# Side-chain swaps in a minibinder against a bacterial methyltransferase

The surface covered by this binder was built largely from loops, some rich in glycine, together with the target's first helix and a few other helix and strand residues. The target was a bacterial type 11 methyltransferase, possibly just one domain of it, and the binder was a helical protein of 66 residues. All structures and outcomes here came from computation, and none was measured.

Target sequence: MNYYAAVREAIEKHSPGESILDVGCGGTDTVMAGSFDRRYAVNQTPIPDWPCDAELIIGTWPEVELPESRFDVVTCCQVIEHLPDEAIPAFVAKLEAVAETLIVSVPFMWPKGMCKYHRQDPVDEEKFRGWFSRQPGSISVIQDGRLCRLVAVLGLA

Starting binder: QKMTREEIREEASELTYSLTDAELKQFFDYPAEYSPNAEDNPPVVARALAALDNPKAKALAERIRQ

Backbone model:
């Protein structure tokens, strides 16, 4: 299954717009979805052969400096599950501070230890909602092969 | 014929049904060393699949590298 299709559809529903930011882009082309005047991606480390016509910003979220204070769409896909509990509040606070519409994906109900770099598995809807001050406008659970992913759209209010 | 990123994602997802639990863990551990969502980075995915002792995974890796 293609959970990126659900993410791209959510981005498209919130376009056209002026600006999009993909946080923790990892060499994906998520930032190229929809119609936006300005496209930015943040990654902690350089990405050789960066494939997108988007400004790649190298830095650590949430400390990184951004070229704008707000973005029409902010995406953060398959990132938060790598954070220890104590890092999540500040990480999410900046996502919510800069986004008109925030789109987030994480692994859903993955067994603990399925990926040795995951800190949060298993993640259910209750745990996910607990990370954000916004209430999700939608949550979708996507079957992605043998495993599931959660895709949420969090608007203002 | 070169695979698109969408085709790679779809076929990698379908391949998980053909992996053992140990192979699945090995597959997800490998890209995570590069970045959180490197499973959409074709060279990284191809290397992760090629490293599995699984004929279907190795066949997909070869198709990605074309």
């Amino acid at each position: 299954m293609n959970y990126y299709a659900a993410v791209r559809e959510a981005i498209e529903k919130h376009s056209p717009g002026e600006s999009i930011l993909d946080v923790g882009c990892g060499g994906t082309d998520t930032v190229m979805a929809g119609s936006f005047d300005r496209r930015y991606a943040v990654n902690q480390t350089p990405i050789p052969d960066w494939p997108c016509d988007a400004e790649l910003i190298i830095g650590t979220w949430p400390e990184v400096e951004l070229p704008e204070s707000r973005f029409d769409v902010v995406t953060c896909c398959q990132v938060i599950e790598h954070l220890p509990d104590e890092a999540i509040p500040a990480f999410v606070a900046k996502l919510e501070a800069v986004a008109e519409t925030l789109i987030v994906s994480v692994p859903f109900m993955w067994p603990k230890g399925m990926c040795k770099y995951h800190r949060q598995d298993p993640v259910d809807e209750e745990k996910f909602r607990g990370w954000f001050s916004r209430q999700p406008g939608s949550i979708s659970v996507i079957q992605d092969g043998r495993l599931c992913r959660l895709v949420a759209v969090l608007g203002l209010a | 014929q070169k695979m698109t990123r969408e085709e790679i994602r779809e076929e990698a997802s379908e391949l998980t049904y053909s992996l053992t639990d140990a192979e699945l863990k090995q597959f997800f551990d490998y890209p995570a060393e590069y970045s959180p969502n490197a499973e959409d980075n074709p060279p990284v995915v191809a290397r992760a699949l090629a490293a599995l002792d699984n004929p279907k995974a190795k066949a997909l890796a070869e198709r990605i590298r074309q």

Each variant carried swaps in the binder and was compared with the parent sequence, the best design up to that point.

## Tyr17→Asp

Tyr17→Asp appeared detrimental to predicted binding. In the binder's first helix, tyrosine had lain against target Gly145 and Arg146 and hydrogen-bonded to the Gly145 backbone. Aspartate only touched Gly145, and binder Thr16 also let go of Arg146. A short carboxylate was probably a poor substitute for a broad ring, even beside an arginine.

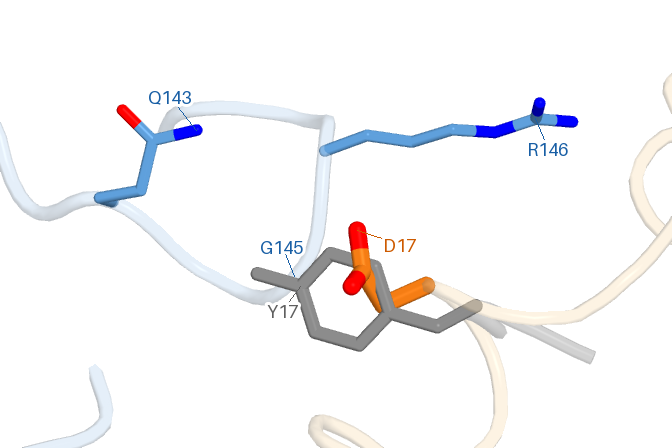
Tyr17→Asp beside Gln143, Gly145 and Arg146, with the old side chain in gray, the new one in orange and target residues in blue. In every panel, a dashed line is a polar contact in that particular model; the description keeps to bonds found in a majority of the models.

## Arg5→Ala + Lys25→Glu

With Arg5→Ala + Lys25→Glu, the target was expected to be held far more weakly. Arg5, in the first helix, had hydrogen-bonded to the backbone of target Gly27 and leaned on Asp29, while alanine made no lasting contact. In the second helix, Glu25 brushed target Met114 but lost the lysine's bond to the Gly113 backbone. Both swaps removed donors suited to backbone carbonyls, so either could have been responsible.

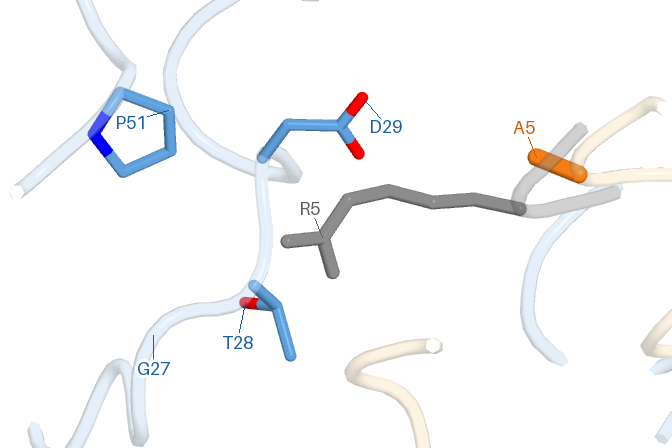
Arg5→Ala near target Gly27, Thr28, Asp29 and Pro51.

## Leu24→Trp + Asn37→Phe

Next came Leu24→Trp + Asn37→Phe, which badly hurt predicted binding. The binder could no longer be placed reliably. Leu24, in the second helix, had nestled against target Met114 and Leu147, and Asn37, in the following loop, had hydrogen-bonded to the backbones of target Gly24 and Cys77. Both replacements were bulkier, and a phenyl ring cannot make those bonds.

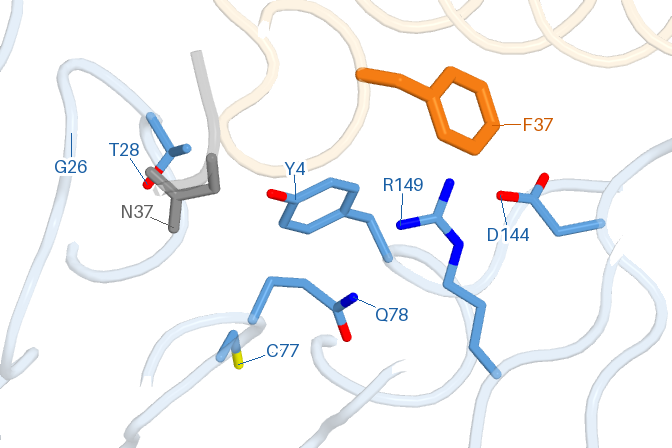
Asn37→Phe, laid onto the parent's pose, near target Gly26, Cys77 and Gln78.

## Ser13→His + Leu24→Trp

Ser13→His + Leu24→Trp appeared strongly detrimental in the prediction, again leaving the binding mode uncertain. Ser13, in the first helix, had hydrogen-bonded to target Asp144 and the Met1 backbone, where histidine may have been too large. Trp24 was common to this variant and the last, which made it a suspect, but it was never tried alone.

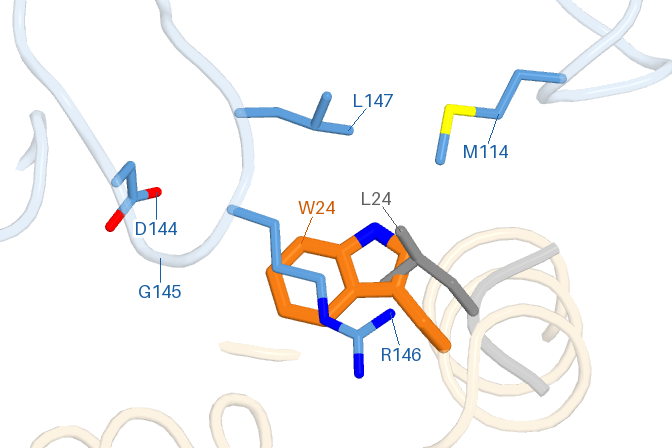
Leu24→Trp beside target Met114, Arg146 and Leu147.

## Phe28→Glu

Had Phe28→Glu been adopted, the predicted hold on the target would have been far weaker. From the second helix, phenylalanine had covered target Trp110, Met114 and Leu147. With glutamate, no convincing complex emerged, probably because burying a charge against this greasy patch costs water contacts and offers little in return.

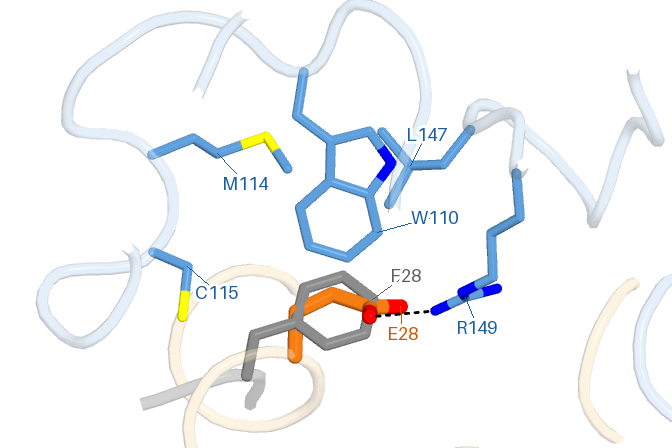
Phe28→Glu facing target Trp110, Met114 and Leu147.

## Thr20→Gln

Thr20→Gln hurt modelled binding severely. In the loop between the binder's first two helices, both threonine and glutamine only grazed target Arg146. Binder Thr16 lost its packing against that arginine, and Ser13 gained a bond to the target's Gly145 backbone. These small shifts did not explain so large a loss.

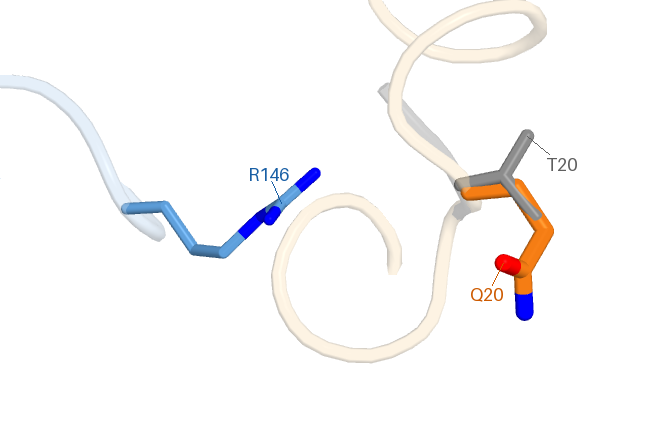
Thr20→Gln next to target Arg146.

## Tyr17→Met

Tyr17→Met appeared about neutral for predicted binding, and the parent sequence stayed. Methionine gave up the hydrogen bond to target Gly145 but, unlike aspartate, still lay along both Gly145 and Arg146. Although contacts shifted elsewhere too, this suggested that a long, uncharged side chain mattered more here than the hydroxyl.

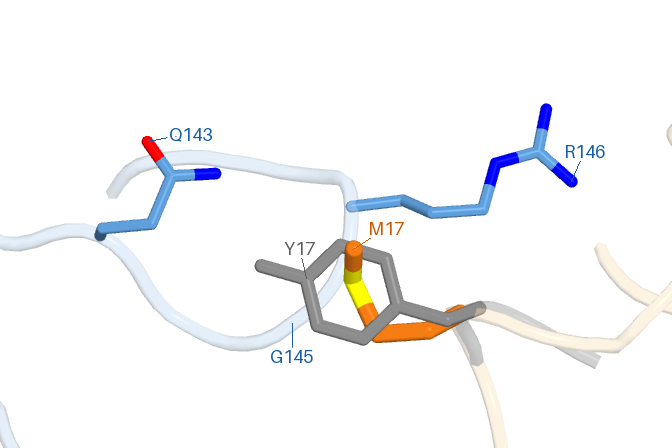
Tyr17→Met beside target Gln143, Gly145 and Arg146.

## Thr16→Glu + Lys25→Thr

With Thr16→Glu + Lys25→Thr, the target was predicted to be held much more weakly, in no well-defined orientation. Thr16, late in the first helix, had rested against target Arg146 and hydrogen-bonded to its backbone. Glutamate lacked that hydroxyl, and Thr25 probably could not match the lysine's reach to target Gly113. The two effects could not be separated.

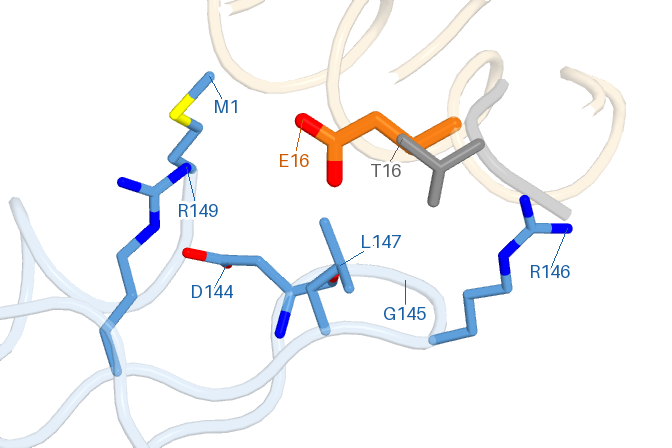
Thr16→Glu near target Asp144, Gly145, Arg146 and Leu147.

## Leu19→Gly + Asp21→Leu

Then came Leu19→Gly + Asp21→Leu, which sharply hurt predicted binding and left no dependable placement. Both original residues had held target Arg146, Leu19 through its backbone and Asp21, at the start of the second helix, through a salt bridge. Leucine removed the charge, and glycine may have loosened the connecting loop.

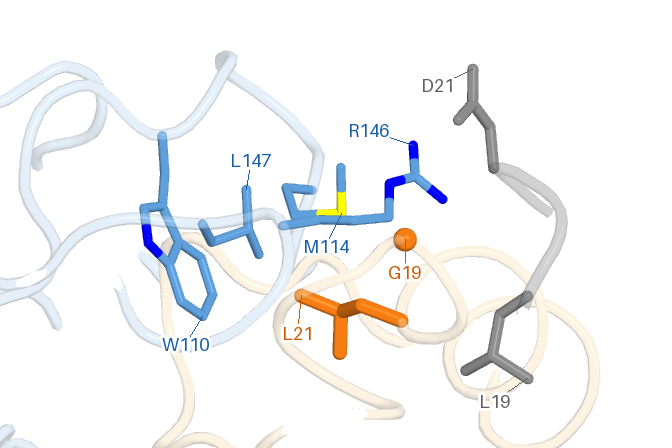
Leu19→Gly + Asp21→Leu, laid onto the parent's pose, near target Met114, Arg146 and Leu147.

## Thr16→Val

Thr16→Val appeared highly detrimental to computed binding. Valine has nearly the shape of threonine, with a methyl replacing the hydroxyl, yet it kept no persistent contact with the target. Binder Tyr17 also slipped off target Arg146. The hydroxyl's bond to the Arg146 backbone therefore seemed to anchor this end of the helix.

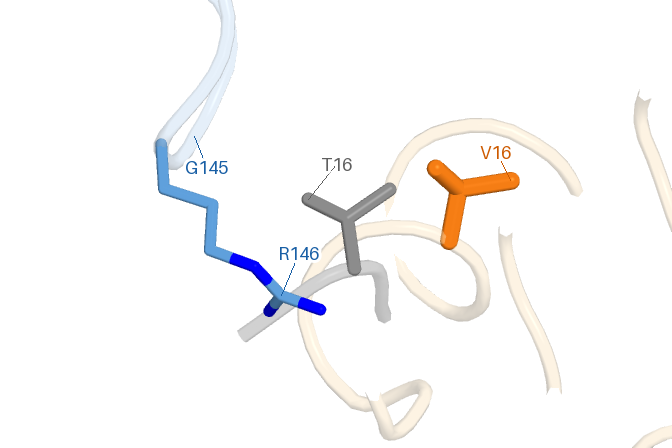
Thr16→Val beside target Gly145 and Arg146.

## Phe28→Leu + Glu33→Gln

With Phe28→Leu + Glu33→Gln, the target was expected to be held more tightly, and this variant became the parent sequence. Leucine covered the same target Trp110, Met114 and Leu147 as the ring had. Gln33, at the end of the second helix, stayed against target Tyr117 but lost the glutamate's hydrogen bond. Farther away, binder Arg5 and Glu6 gained contact with target Tyr4. Leucine evidently suited the hydrophobic patch, but neither swap could be credited alone.

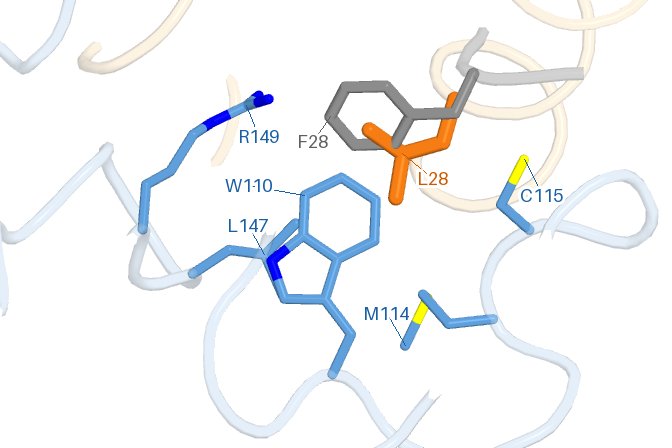
Phe28→Leu facing target Trp110, Met114 and Leu147.

## Ser35→Glu

Ser35→Glu helped predicted binding and was carried forward. In the loop after the binder's second helix, serine had made no consistent contact, whereas glutamate reached target Gly26. The extra length may have been useful, although this modest contact explained little, and binder Glu39 lost a hydrogen bond to target Tyr3.

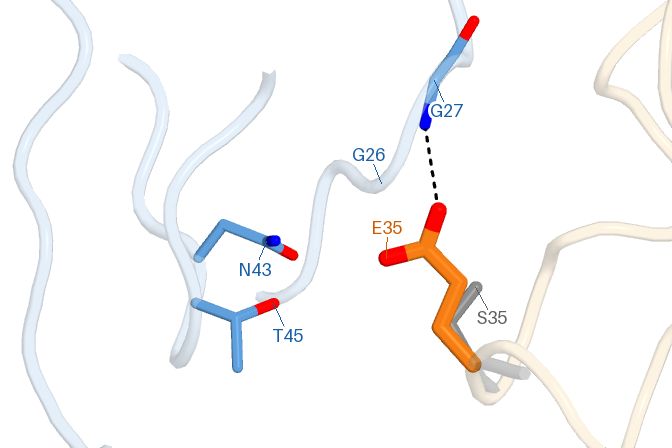
Ser35→Glu near target Gly26, Gly27, Asn43 and Thr45.

## Glu6→Tyr + Ala51→Thr

Glu6→Tyr + Ala51→Thr appeared beneficial to modelled binding, and both swaps joined the parent sequence. Glu6, in the first helix, had by then been touching target Ala5 and bonding through its backbone to Asn2. Tyrosine kept these contacts, spread across target Tyr4 and Arg8, and hydrogen-bonded to the arginine. Binder Asn37 also gained contacts with target Cys25 and Cys77. Position 51, in the third helix, stayed clear of the target, so the ring was the likelier contributor, though no variant isolated it.

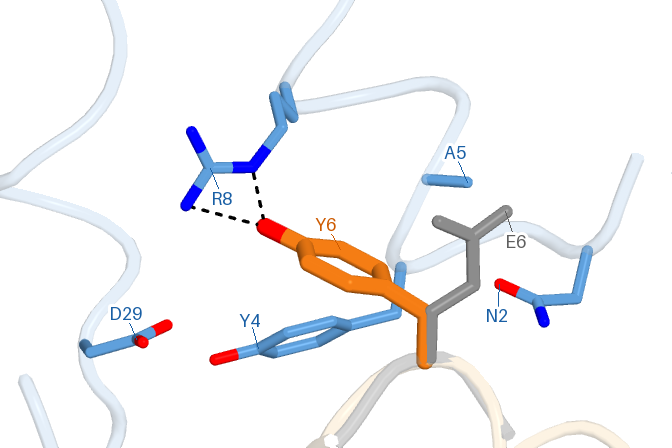
Glu6→Tyr beside target Asn2, Tyr4, Ala5 and Arg8.

## Thr20→Val + Leu28→Lys

Had Thr20→Val + Leu28→Lys been adopted, the target would have been held far more weakly, by prediction. No trustworthy arrangement of the complex was found. Lysine brought a charge to the target's Trp110, Met114 and Leu147 patch, as glutamate had earlier. But Thr20, despite hardly meeting target Arg146, had already proved sensitive, so valine may have shared the blame.

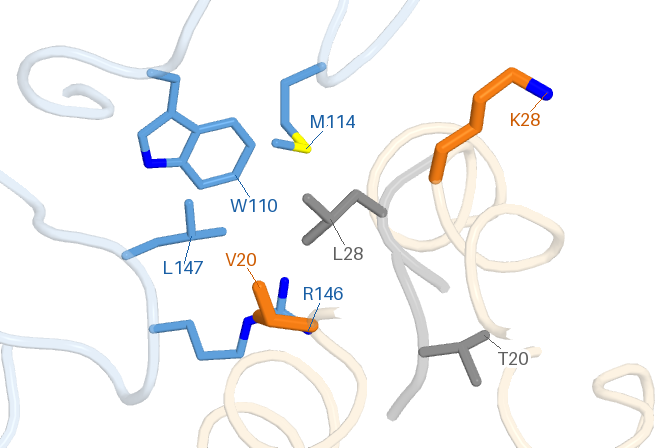
Thr20→Val + Leu28→Lys, laid onto the parent's pose, near target Trp110, Met114, Arg146 and Leu147.

## Asp21→Glu + Glu35→Ile

Asp21→Glu + Glu35→Ile hurt predicted binding greatly. In the current parent sequence, Glu35 had hydrogen-bonded to target Asn43 and Thr45, while isoleucine merely rested against Gly26. Glu21 preserved the salt bridge to target Arg146, but binder Tyr17 lost a bond to target Gln143. Either the missing polar contacts or the longer acid at position 21 could have mattered.

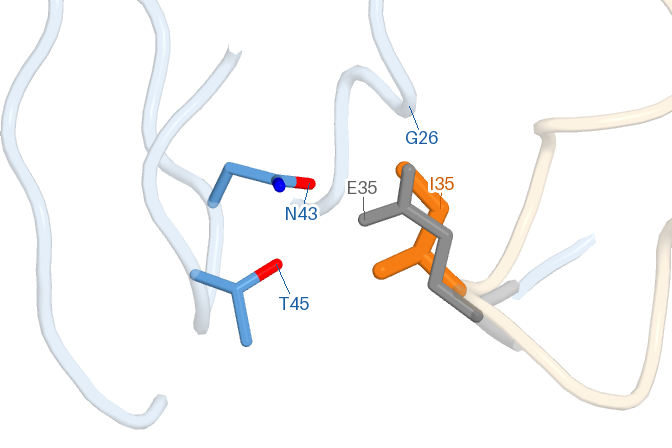
Glu35→Ile near target Gly26, Asn43 and Thr45.

## Tyr6→Ile + Asn41→Thr

Tyr6→Ile + Asn41→Thr appeared very detrimental to computed binding. Isoleucine retained contact with target Asn2 and Tyr4 but lost Ala5 and Arg8. In the binder's long loop, Asn41 had hydrogen-bonded to the backbone of target Gly26 and lain against Gly27, which threonine only skimmed. Binder Arg5 also released target Gly27 and Asp29. Both shorter, branched side chains probably lacked reach, though their shares were unknown.

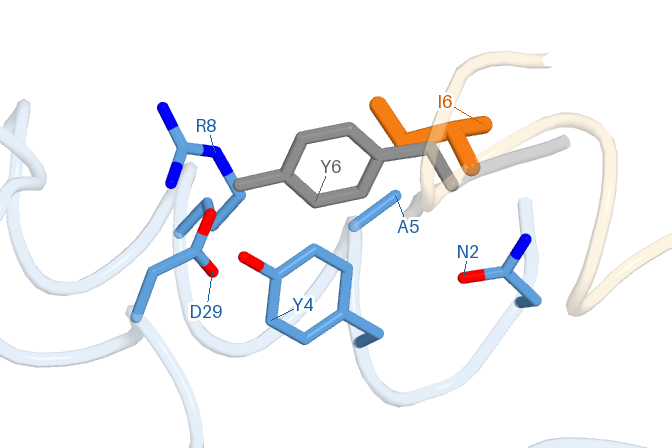
Tyr6→Ile beside target Asn2, Tyr4, Ala5 and Arg8.

## The final design and what the target wants

The best design carried Glu6→Tyr + Phe28→Leu + Glu33→Gln + Ser35→Glu + Ala51→Thr. It was predicted to bind far better than the starting binder, with a confidently modelled interface.

Final binder: QKMTRYEIREEASELTYSLTDAELKQFLDYPAQYEPNAEDNPPVVARALATLDNPKAKALAERIRQ

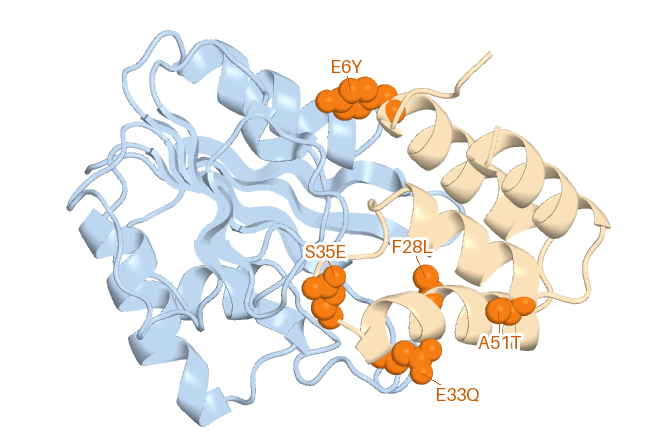
The final complex, with the target in pale blue, the binder in pale orange and the side chains that differ from the start as orange spheres.

The predictions favored a hydrophobic side chain at binder position 28, leucine or phenylalanine, over target Trp110, Met114 and Leu147. Around target Gly145 and Arg146, they favored the hydroxyl of binder Thr16, a long uncharged residue at 17 and a threonine at 20, with Asp21 supplying a salt bridge.

Along the target's glycine-rich loop, they favored binder Glu35, which reached target Asn43 and Thr45. Evidence from paired swaps also supported binder Tyr6 against the target's first helix, and Arg5, Lys25, Asn37 and Asn41 as partners for exposed target backbone.

The changes to avoid, by these predictions, were a charge at binder position 28, aspartate at 17, valine at 16 and glutamine at 20. Less certainly, they also argued against bulky rings at 13, 24 and 37, and against trimming side chains that reached the target's backbone.